Reshaping an antibody against cold shock protein CspA

The target, CspA from Rhodobacterales: MPSGTVKWFNTTKGYGFIEPDEGGKDVFVHISQVERSGLTGLSDNMKVGYELTEGRDGRQMAGDIRPL

The starting antibody Fv: VH: EVQLLESGGGLVQPGGSLRLSCAASGFTVISYAMSWVRQAPGKGLEWVSAISVGGGRTYYADSVKGRFTISRDNSKNTLYLQMNSLRAEDTAVYYCAKTEIFIDYWGQGTLVTVSS VL: DIQMTQSPSSLSASVGDRVTITCRASQSIYELLNWYQQKPGKAPKLLIYAADDLESGVPSRFSGSGSGTDFTLTISSLQPEDFATYYCQQDYSDNAVTFGQGTKVEIK

Predicted starting complex, target first:
């Protein structure tokens, strides 16, 4: 349902951000959620669908990430 | 301008209860993941509990699960840790901490001593 | 779970010395590793996030490096105010936040 554009993702560091299509605050993307989505990384400017989710430490992040 | 101030520590007997408070200023606690991290005297840091952005979910270390409850009061901008069935190994300085992407701010801590 | 092992557990050094502290993760954590400084009687303070990014206000004599499993915190020229215990913390696993056991730095 939510969608956006990968602002940047650094596979070596293990995180990045998605700029939401609807505007608002950039969405944190953790490498663990990318891996759970069956991906090895994200490219800058890539269009993606996602859901907001949490790590078990309570941090909000993008999950269920799908290339669009 | 970001400040976290813990209170409520003290001396308590094994099996007793204590509630810690963490008053926040400079930000709103609902907007961030918040956590408690403890440090036994002369020892390292141990994560204890976290509450999610928005407060919908809570998380606990195995060592405290079932005995400790993290909560918050948004009207007071305050985080709490209710500690029940306290044991000697719970003796520690308890810090509250704020997480945006990483834990980026810690309070000064409050000492809990569990002793007969 | 991911274990974080720091070495050495303590060290003594003179003002002006180059100090190196290492942290090893039991599995790859990419660069999702943070370093904290804790002075006696004080709360921990974030120094470095994501292995090598310096937190705002932290002196440039502090630097971090590493990726995967092996990480290093370096103080290029030790100052008297750097007497503290340093902790690494992994930020990869969403099951638990894990700290290294700490490295105590004493100034001779």
């Amino acid at each position: 349902m939510p969608s956006g554009t990968v602002k940047w993702f650094n596979t070596t560091k293990g995180y990045g951000f998605i700029e939401p299509d609807e505007g608002g605050k950039d969405v944190f993307v953790h490498i663990s959620q990318v891996e759970r989505s069956g991906l090895t990384g994200l490219s800058d400017n890539m269009k993606v669908g996602y859901e907001l989710t949490e790590g078990r430490d309570g941090r909000q992040m993008a999950g269920d990430i799908r290339p669009l | 301008e970001v400040q976290l101030l813990e209170s409520g520590g003290g001396l308590v007997q094994p099996g007793g209860s204590l509630r810690l408070s963490c008053a926040a200023s400079g930000f709103t606690v609902i907007s961030y993941a918040m956590s408690w991290v403890r440090q036994a005297p002369g020892k390292g840091l141990e994560w204890v509990s976290a509450i999610s952005v928005g407060g919908g979910r809570t998380y606990y270390a195995d060592s405290v699960k079932g005995r400790f409850t993290i909560s918050r009061d948004n009207s007071k901008n305050t985080l709490y840790l209710q500690m029940n069935s306290l044991r000697a190994e719970d003796t520690a300085v308890y810090y509250c901490a704020k997480t945006e992407i990483f834990i980026d701010y810690w309070g000064q801590g409050t000492l809990v001593t569990v002793s007969s | 779970d991911i274990q974080m092992t720091q070495s050495p557990s303590s060290l003594s050094a003179s003002v002006g010395d180059r100090v190196t502290i290492t942290c090893r993760a039991s599995q790859s954590i990419y660069e999702l590793l943070n370093w904290y400084q804790q002075k006696p009687g004080k709360a921990p303070k974030l120094l470095i996030y994501a292995a090598d990014d310096l937190e705002s206000g932290v002196p440039s004599r502090f630097s971090g490096s590493g990726s995967g499993t092996d990480f290093t915190l370096t103080i290029s020229s030790l100052q008297p105010e750097d007497f503290a215990t340093y902790y690494c913390q992994q930020d990869y696993s969403d099951n638990a936040v894990t700290f290294g056991q700490g490295t105590k730095v004493e100034i001779k």

The site spanned target strands bearing Tyr15, Phe17, Phe28 and His30, the loop around Lys13, a helical turn with Glu35 and Arg36, and the hairpin from Glu54 to Met61. All structures and binding outcomes here were computed, not measured. Numbering runs sequentially along each chain, and heavy or light marks an antibody residue. Each mutant was built on the reference, the best design so far, and compared with it.

1. With heavy p.Gly55Ser and light p.Glu31Met, the modelled interface improved. In CDR-H2, serine supplied a hydrogen bond to target Glu54 where glycine had no steady contact. In CDR-L1, methionine gave up a salt bridge to target Lys13 but kept the packing and backbone bonds with Thr12 and Lys13. Neither mutation was tested alone, and both entered the reference.

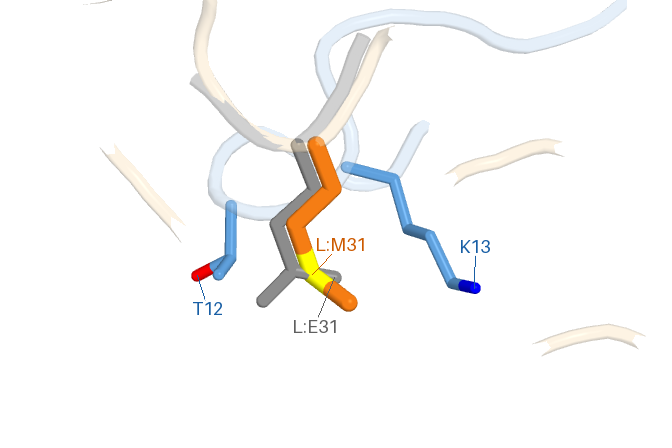
Light p.Glu31Met beside target Thr12 and Lys13, with the old side chain gray, the new one orange and target residues blue. Throughout, dashed lines are the polar contacts of just the one model drawn; the text goes by what most predictions agree on, which may be fewer bonds.

2. Heavy p.Tyr32Trp with light p.Asp52Phe and p.Asn95Tyr made the modelled interface deteriorate sharply. The new rings at heavy 32 and light 95 only grazed the target, like their predecessors. The likelier cost lay in CDR-L2, where phenylalanine could not replace the salt bridge to target Lys13, and light Ala50 lost its backbone bond to that lysine.

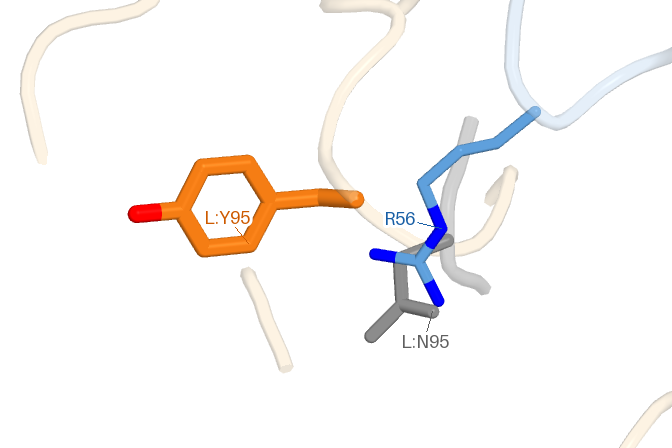
Light p.Asn95Tyr near target Arg56.

3. Heavy p.Arg57Ile and light p.Tyr92Met left the modelled interface about level, so the reference stayed. Methionine surrendered the CDR-L3 tyrosine's packing and its hydrogen bonds to target His30 and Glu35. New contacts may have compensated: isoleucine packed against target Glu54, and light Ser93 engaged His30 and Arg56.

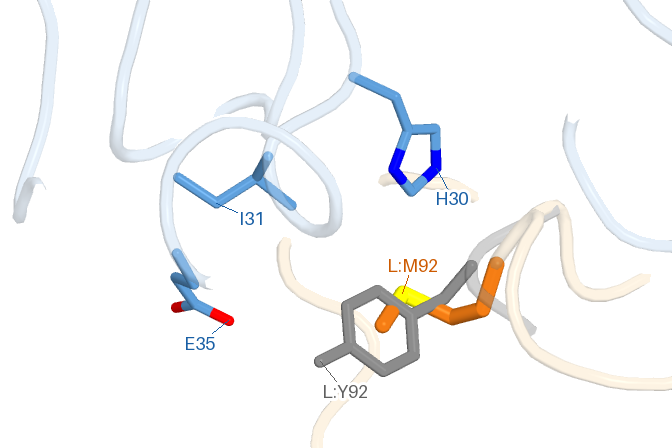
Light p.Tyr92Met with target His30, Ile31 and Glu35.

4. The modelled interface deteriorated severely under heavy p.Ala33Gly with light p.Leu32Asn and p.Asp91Asn. Alanine had touched target Gly58, leucine had covered Gly14, Tyr15 and His30, and aspartate had paired with Arg59. Stripping nonpolar surface and a charge together may have been too much, but no reliable binding mode emerged to show why.

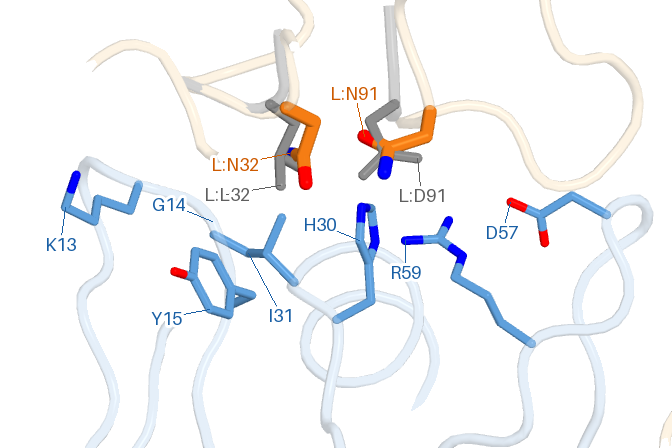
Light p.Leu32Asn and p.Asp91Asn amid target Tyr15, His30 and Arg59.

5. Light p.Tyr30Arg and p.Asp94Ile produced no real change in the modelled interface, and neither was kept. Arginine turned a hydrogen bond with target Glu35 into a salt bridge and reached the Thr11 backbone. Isoleucine added packing against target His30 and Met61 and backbone bonds to Arg56 and Asp57. Why these gains brought no benefit was unclear.

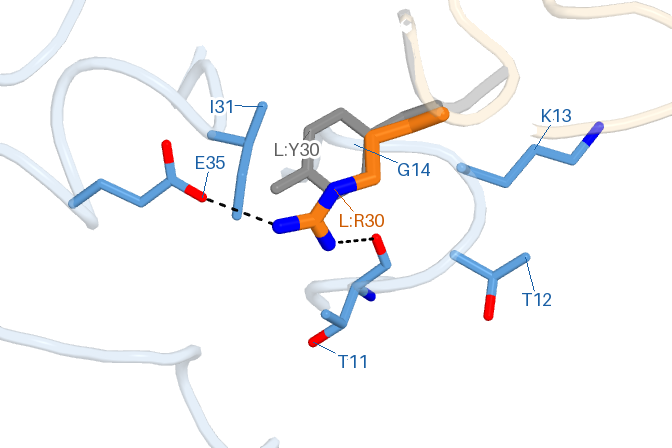
Light p.Tyr30Arg among target Thr11, Gly14, Ile31 and Glu35.

6. When heavy p.Glu100Ser joined light p.Tyr30Arg and p.Asp52Leu, the modelled interface deteriorated. Arginine repeated its contacts, but the other mutations removed salt bridges to target Lys25 and Lys13, respectively. Light Ala50 again lost its bond to Lys13. Leaving those lysines with fewer acidic partners was the probable cost.

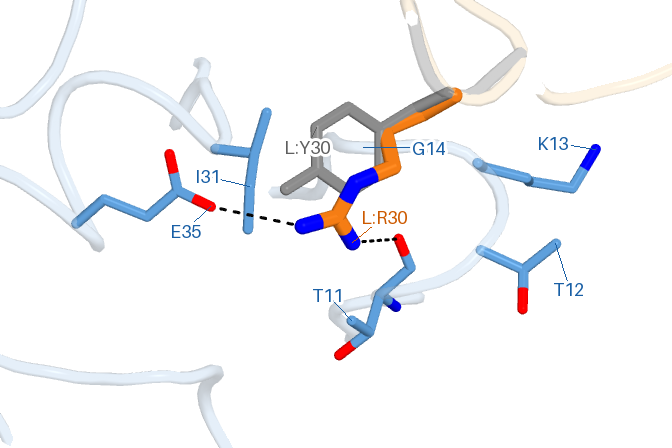
Light p.Tyr30Arg with target Thr11, Ile31 and Glu35.

7. Heavy p.Ser52Ala with light p.Asp94Ile and p.Asn95Asp improved the modelled interface. Alanine dropped a hydrogen bond to target Glu54 but still touched Gly58, and heavy Val53 regained a backbone bond to Gly58 lost in the first mutant. Isoleucine again lay against target His30, Gly55 and Met61, while the new aspartate formed a salt bridge with Arg36 and a backbone bond to Arg56. A hydrophobe followed by an acid seemed to suit CDR-L3, though no single mutation could claim the gain. All three joined the reference.

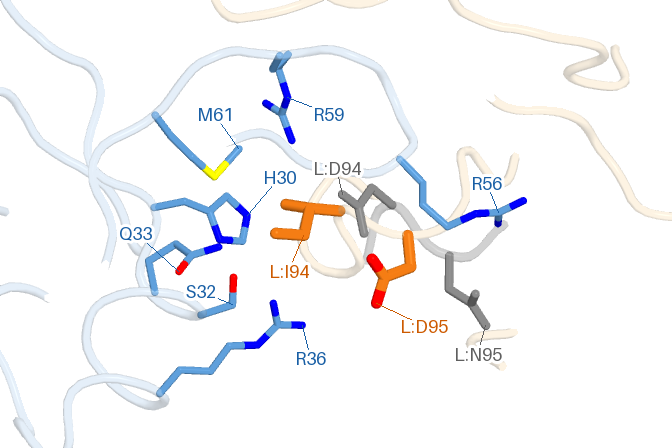
Light p.Asp94Ile and p.Asn95Asp beside target His30, Arg36, Arg56 and Met61.

8. Heavy p.Ser55Lys with light p.Leu32Glu and p.Asp91Trp caused the modelled interface to deteriorate. Lysine lost serine's bond to target Glu54. Glutamate hydrogen-bonded to target His30 but no longer packed on Tyr15. Tryptophan reached target Tyr15 and Phe28 at the price of the Arg59 salt bridge, and the extra aromatic packing apparently could not cover the combined losses.

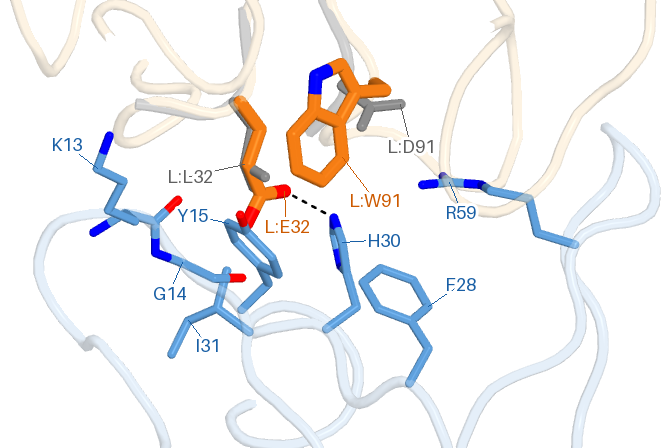
Light p.Leu32Glu and p.Asp91Trp with target Tyr15, Phe28, His30 and Arg59.

9. After light p.Asp53Glu and p.Asp95Gly, the modelled interface deteriorated markedly. Glutamate preserved the salt bridge to target Lys13, so suspicion fell on glycine. It abandoned target Arg36, and neighbouring light Ile94 lost its backbone bonds to Arg56 and Asp57, as might happen if the loop became more flexible.

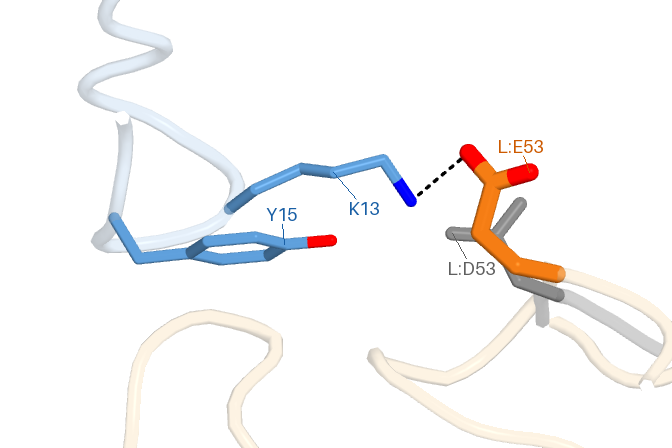
Light p.Asp53Glu beside target Lys13 and Tyr15.

10. Heavy p.Tyr32Leu with light p.Asp52Glu and p.Asp91Thr brought a steep deterioration of the modelled interface. Leucine lost only a marginal contact. Threonine made backbone bonds to target His30 and Arg59 but had no charge for the arginine. Glutamate still paired with target Lys13, yet light Ala50's bond vanished again, suggesting that length mattered at light 52 as well as charge.

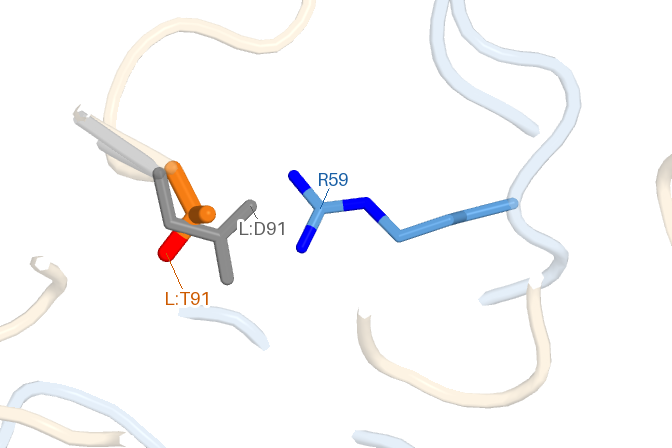
Light p.Asp91Thr beside target Arg59.

11. The modelled interface deteriorated greatly with heavy p.Tyr59Ala and light p.Tyr49Arg and p.Tyr92His. Alanine lost the hydrogen bond and packing with target Glu54, framework position 49 lost a faint touch on Tyr15, and histidine no longer engaged Ile31 or Glu35. Since replacing light Tyr92 had been tolerated in mutant 3, heavy Tyr59 was a plausible but unproven source of the decline.

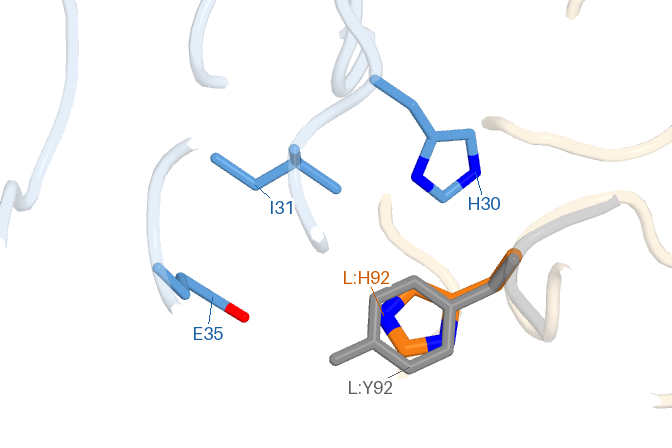
Light p.Tyr92His with target His30, Ile31 and Glu35.

12. Heavy p.Tyr59Ile with light p.Leu32Pro and p.Ile94Tyr made the modelled interface deteriorate drastically. The old residues had contacted target Glu54, Tyr15 and Met61, respectively. Proline might have distorted CDR-L1, and tyrosine might have crowded CDR-L3, but the complex could not be modelled dependably enough to tell.

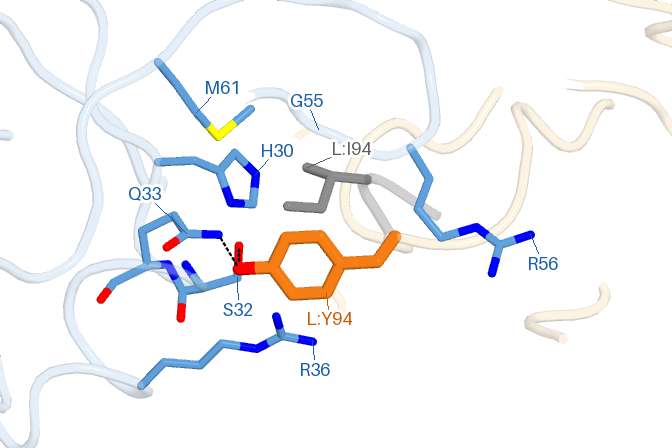
Light p.Ile94Tyr near target His30, Arg56 and Met61.

13. With heavy p.Val53Thr and light p.Leu32Arg and p.Ala50Val, the modelled interface deteriorated badly. Threonine and valine kept their predecessors' contacts. Arginine bonded to the target Lys13 backbone, but gave up packing on Tyr15 and His30 and brought a positive charge close to Arg59. That repulsion and lost packing offered the simplest explanation.

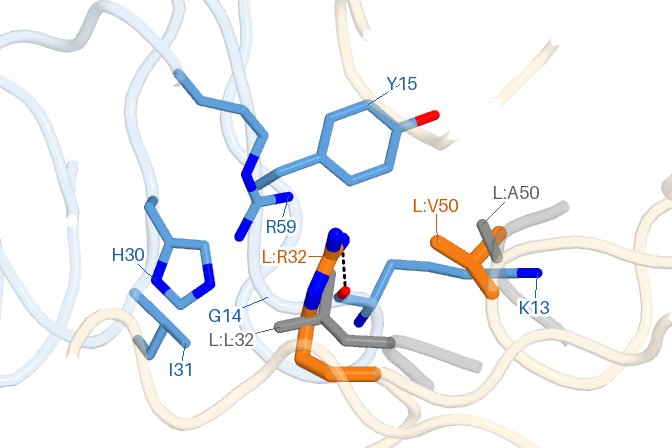
Light p.Leu32Arg and p.Ala50Val with target Lys13, Tyr15, His30 and Arg59.

14. Light p.Asp91Thr and p.Asp95Ile led to a large deterioration in the modelled interface. Together they removed the salt bridges to target Arg59 and Arg36, and light Ile94 lost its contacts with Gly55 and Asp57. Threonine's backbone bonds seemed a poor substitute for acids facing this arginine-rich surface.

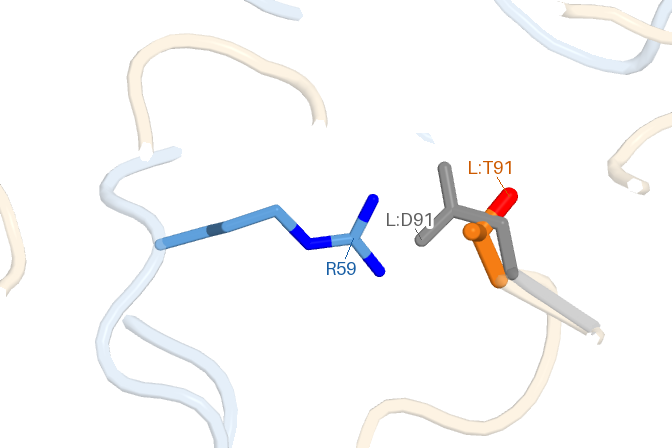
Light p.Asp91Thr next to target Arg59.

15. Under heavy p.Arg57Leu and light p.Leu32Tyr, the modelled interface deteriorated. Leucine still packed on target Glu54 but forfeited the salt bridge. Tyrosine added contact with target Phe28 and the Gly14 backbone, yet light Met31 and Asp91 lost backbone bonds to Thr12 and His30. The larger ring may have displaced its neighbours.

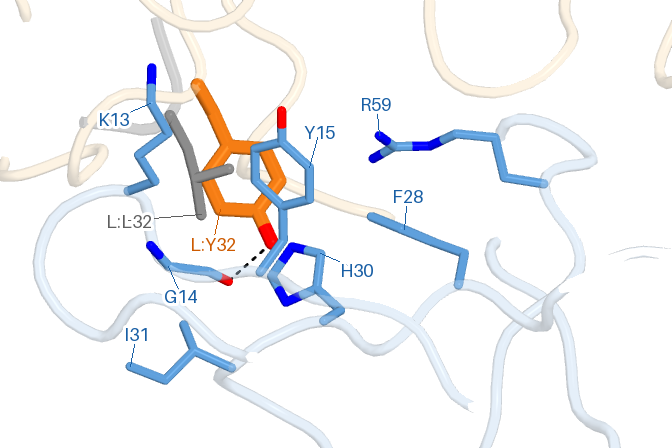
Light p.Leu32Tyr among target Gly14, Tyr15, Phe28 and His30.

16. Heavy p.Ile101Arg with light p.Asp52Ser and p.Asp91Ala left the modelled interface much deteriorated. In CDR-H3, arginine retained the packing on target Phe17 and Phe28. The light-chain mutations removed salt bridges to target Lys13 and Arg59, and light Ala50's bond disappeared once more. Trading away acids while adding a base probably clashed with this positively charged region.

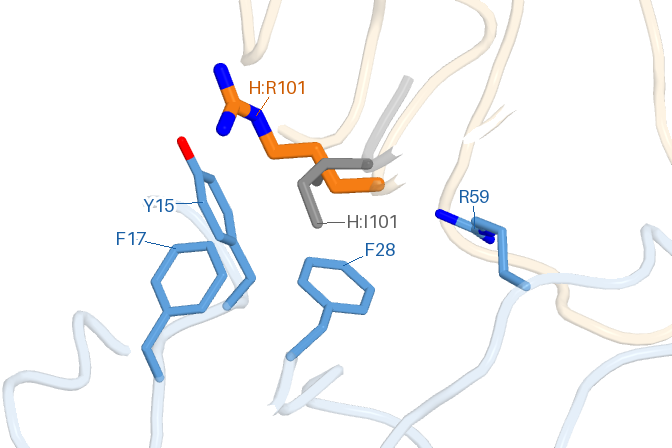
Heavy p.Ile101Arg with target Tyr15, Phe17, Phe28 and Arg59.

17. Heavy p.Ala33Gly and p.Ile101Val left the modelled interface essentially unchanged, and the reference held. Glycine weakened the contact with target Gly58, while valine kept the packing on Phe17 and Phe28 and the backbone bond to Arg59. Tolerance of this glycine suggested that mutant 4 had suffered mainly from its light-chain mutations.

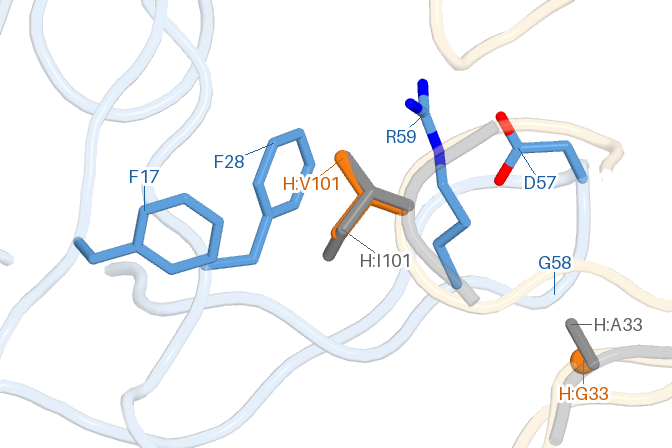
Heavy p.Ile101Val and p.Ala33Gly beside target Phe17, Phe28 and Gly58.

The best design overall was mutant 7, carrying heavy p.Ser52Ala and p.Gly55Ser with light p.Glu31Met, p.Asp94Ile and p.Asn95Asp. Its interface was confidently modelled and predicted to be far better than the starting one.

Its sequence: VH: EVQLLESGGGLVQPGGSLRLSCAASGFTVISYAMSWVRQAPGKGLEWVSAIAVGSGRTYYADSVKGRFTISRDNSKNTLYLQMNSLRAEDTAVYYCAKTEIFIDYWGQGTLVTVSS VL: DIQMTQSPSSLSASVGDRVTITCRASQSIYMLLNWYQQKPGKAPKLLIYAADDLESGVPSRFSGSGSGTDFTLTISSLQPEDFATYYCQQDYSIDAVTFGQGTKVEIK

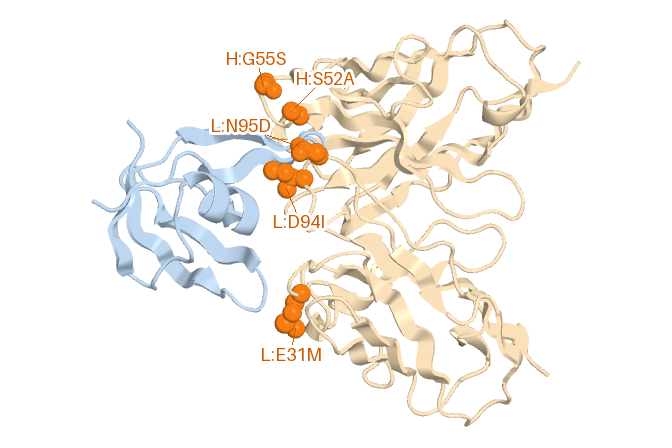
The final complex, with the target pale blue, the antibody pale orange and side chains that differ from the start as orange spheres.

What did this target want? Because mutations came in groups, the answer remained an inference. The predictions favored aspartates at light 52, 91 and 95, facing target Lys13, Arg59 and Arg36. Between them they favored aliphatic side chains: light Leu32 on target Tyr15 and His30, light Ile94 by His30 and Met61, and heavy Ile101 or valine on Phe17 and Phe28. Around target Glu54 they favored the hydrogen-bond donors heavy Ser55 and Tyr59, with a small residue at heavy 52.

The predictions argued against removing those aspartates, lengthening the one at light 52, or putting polar, charged, aromatic or proline residues at light 32. Extra contacts alone were no guarantee, and the favored designs preserved these charge pairs together with the backbone bonds along the target's Lys13 loop and Arg56 hairpin.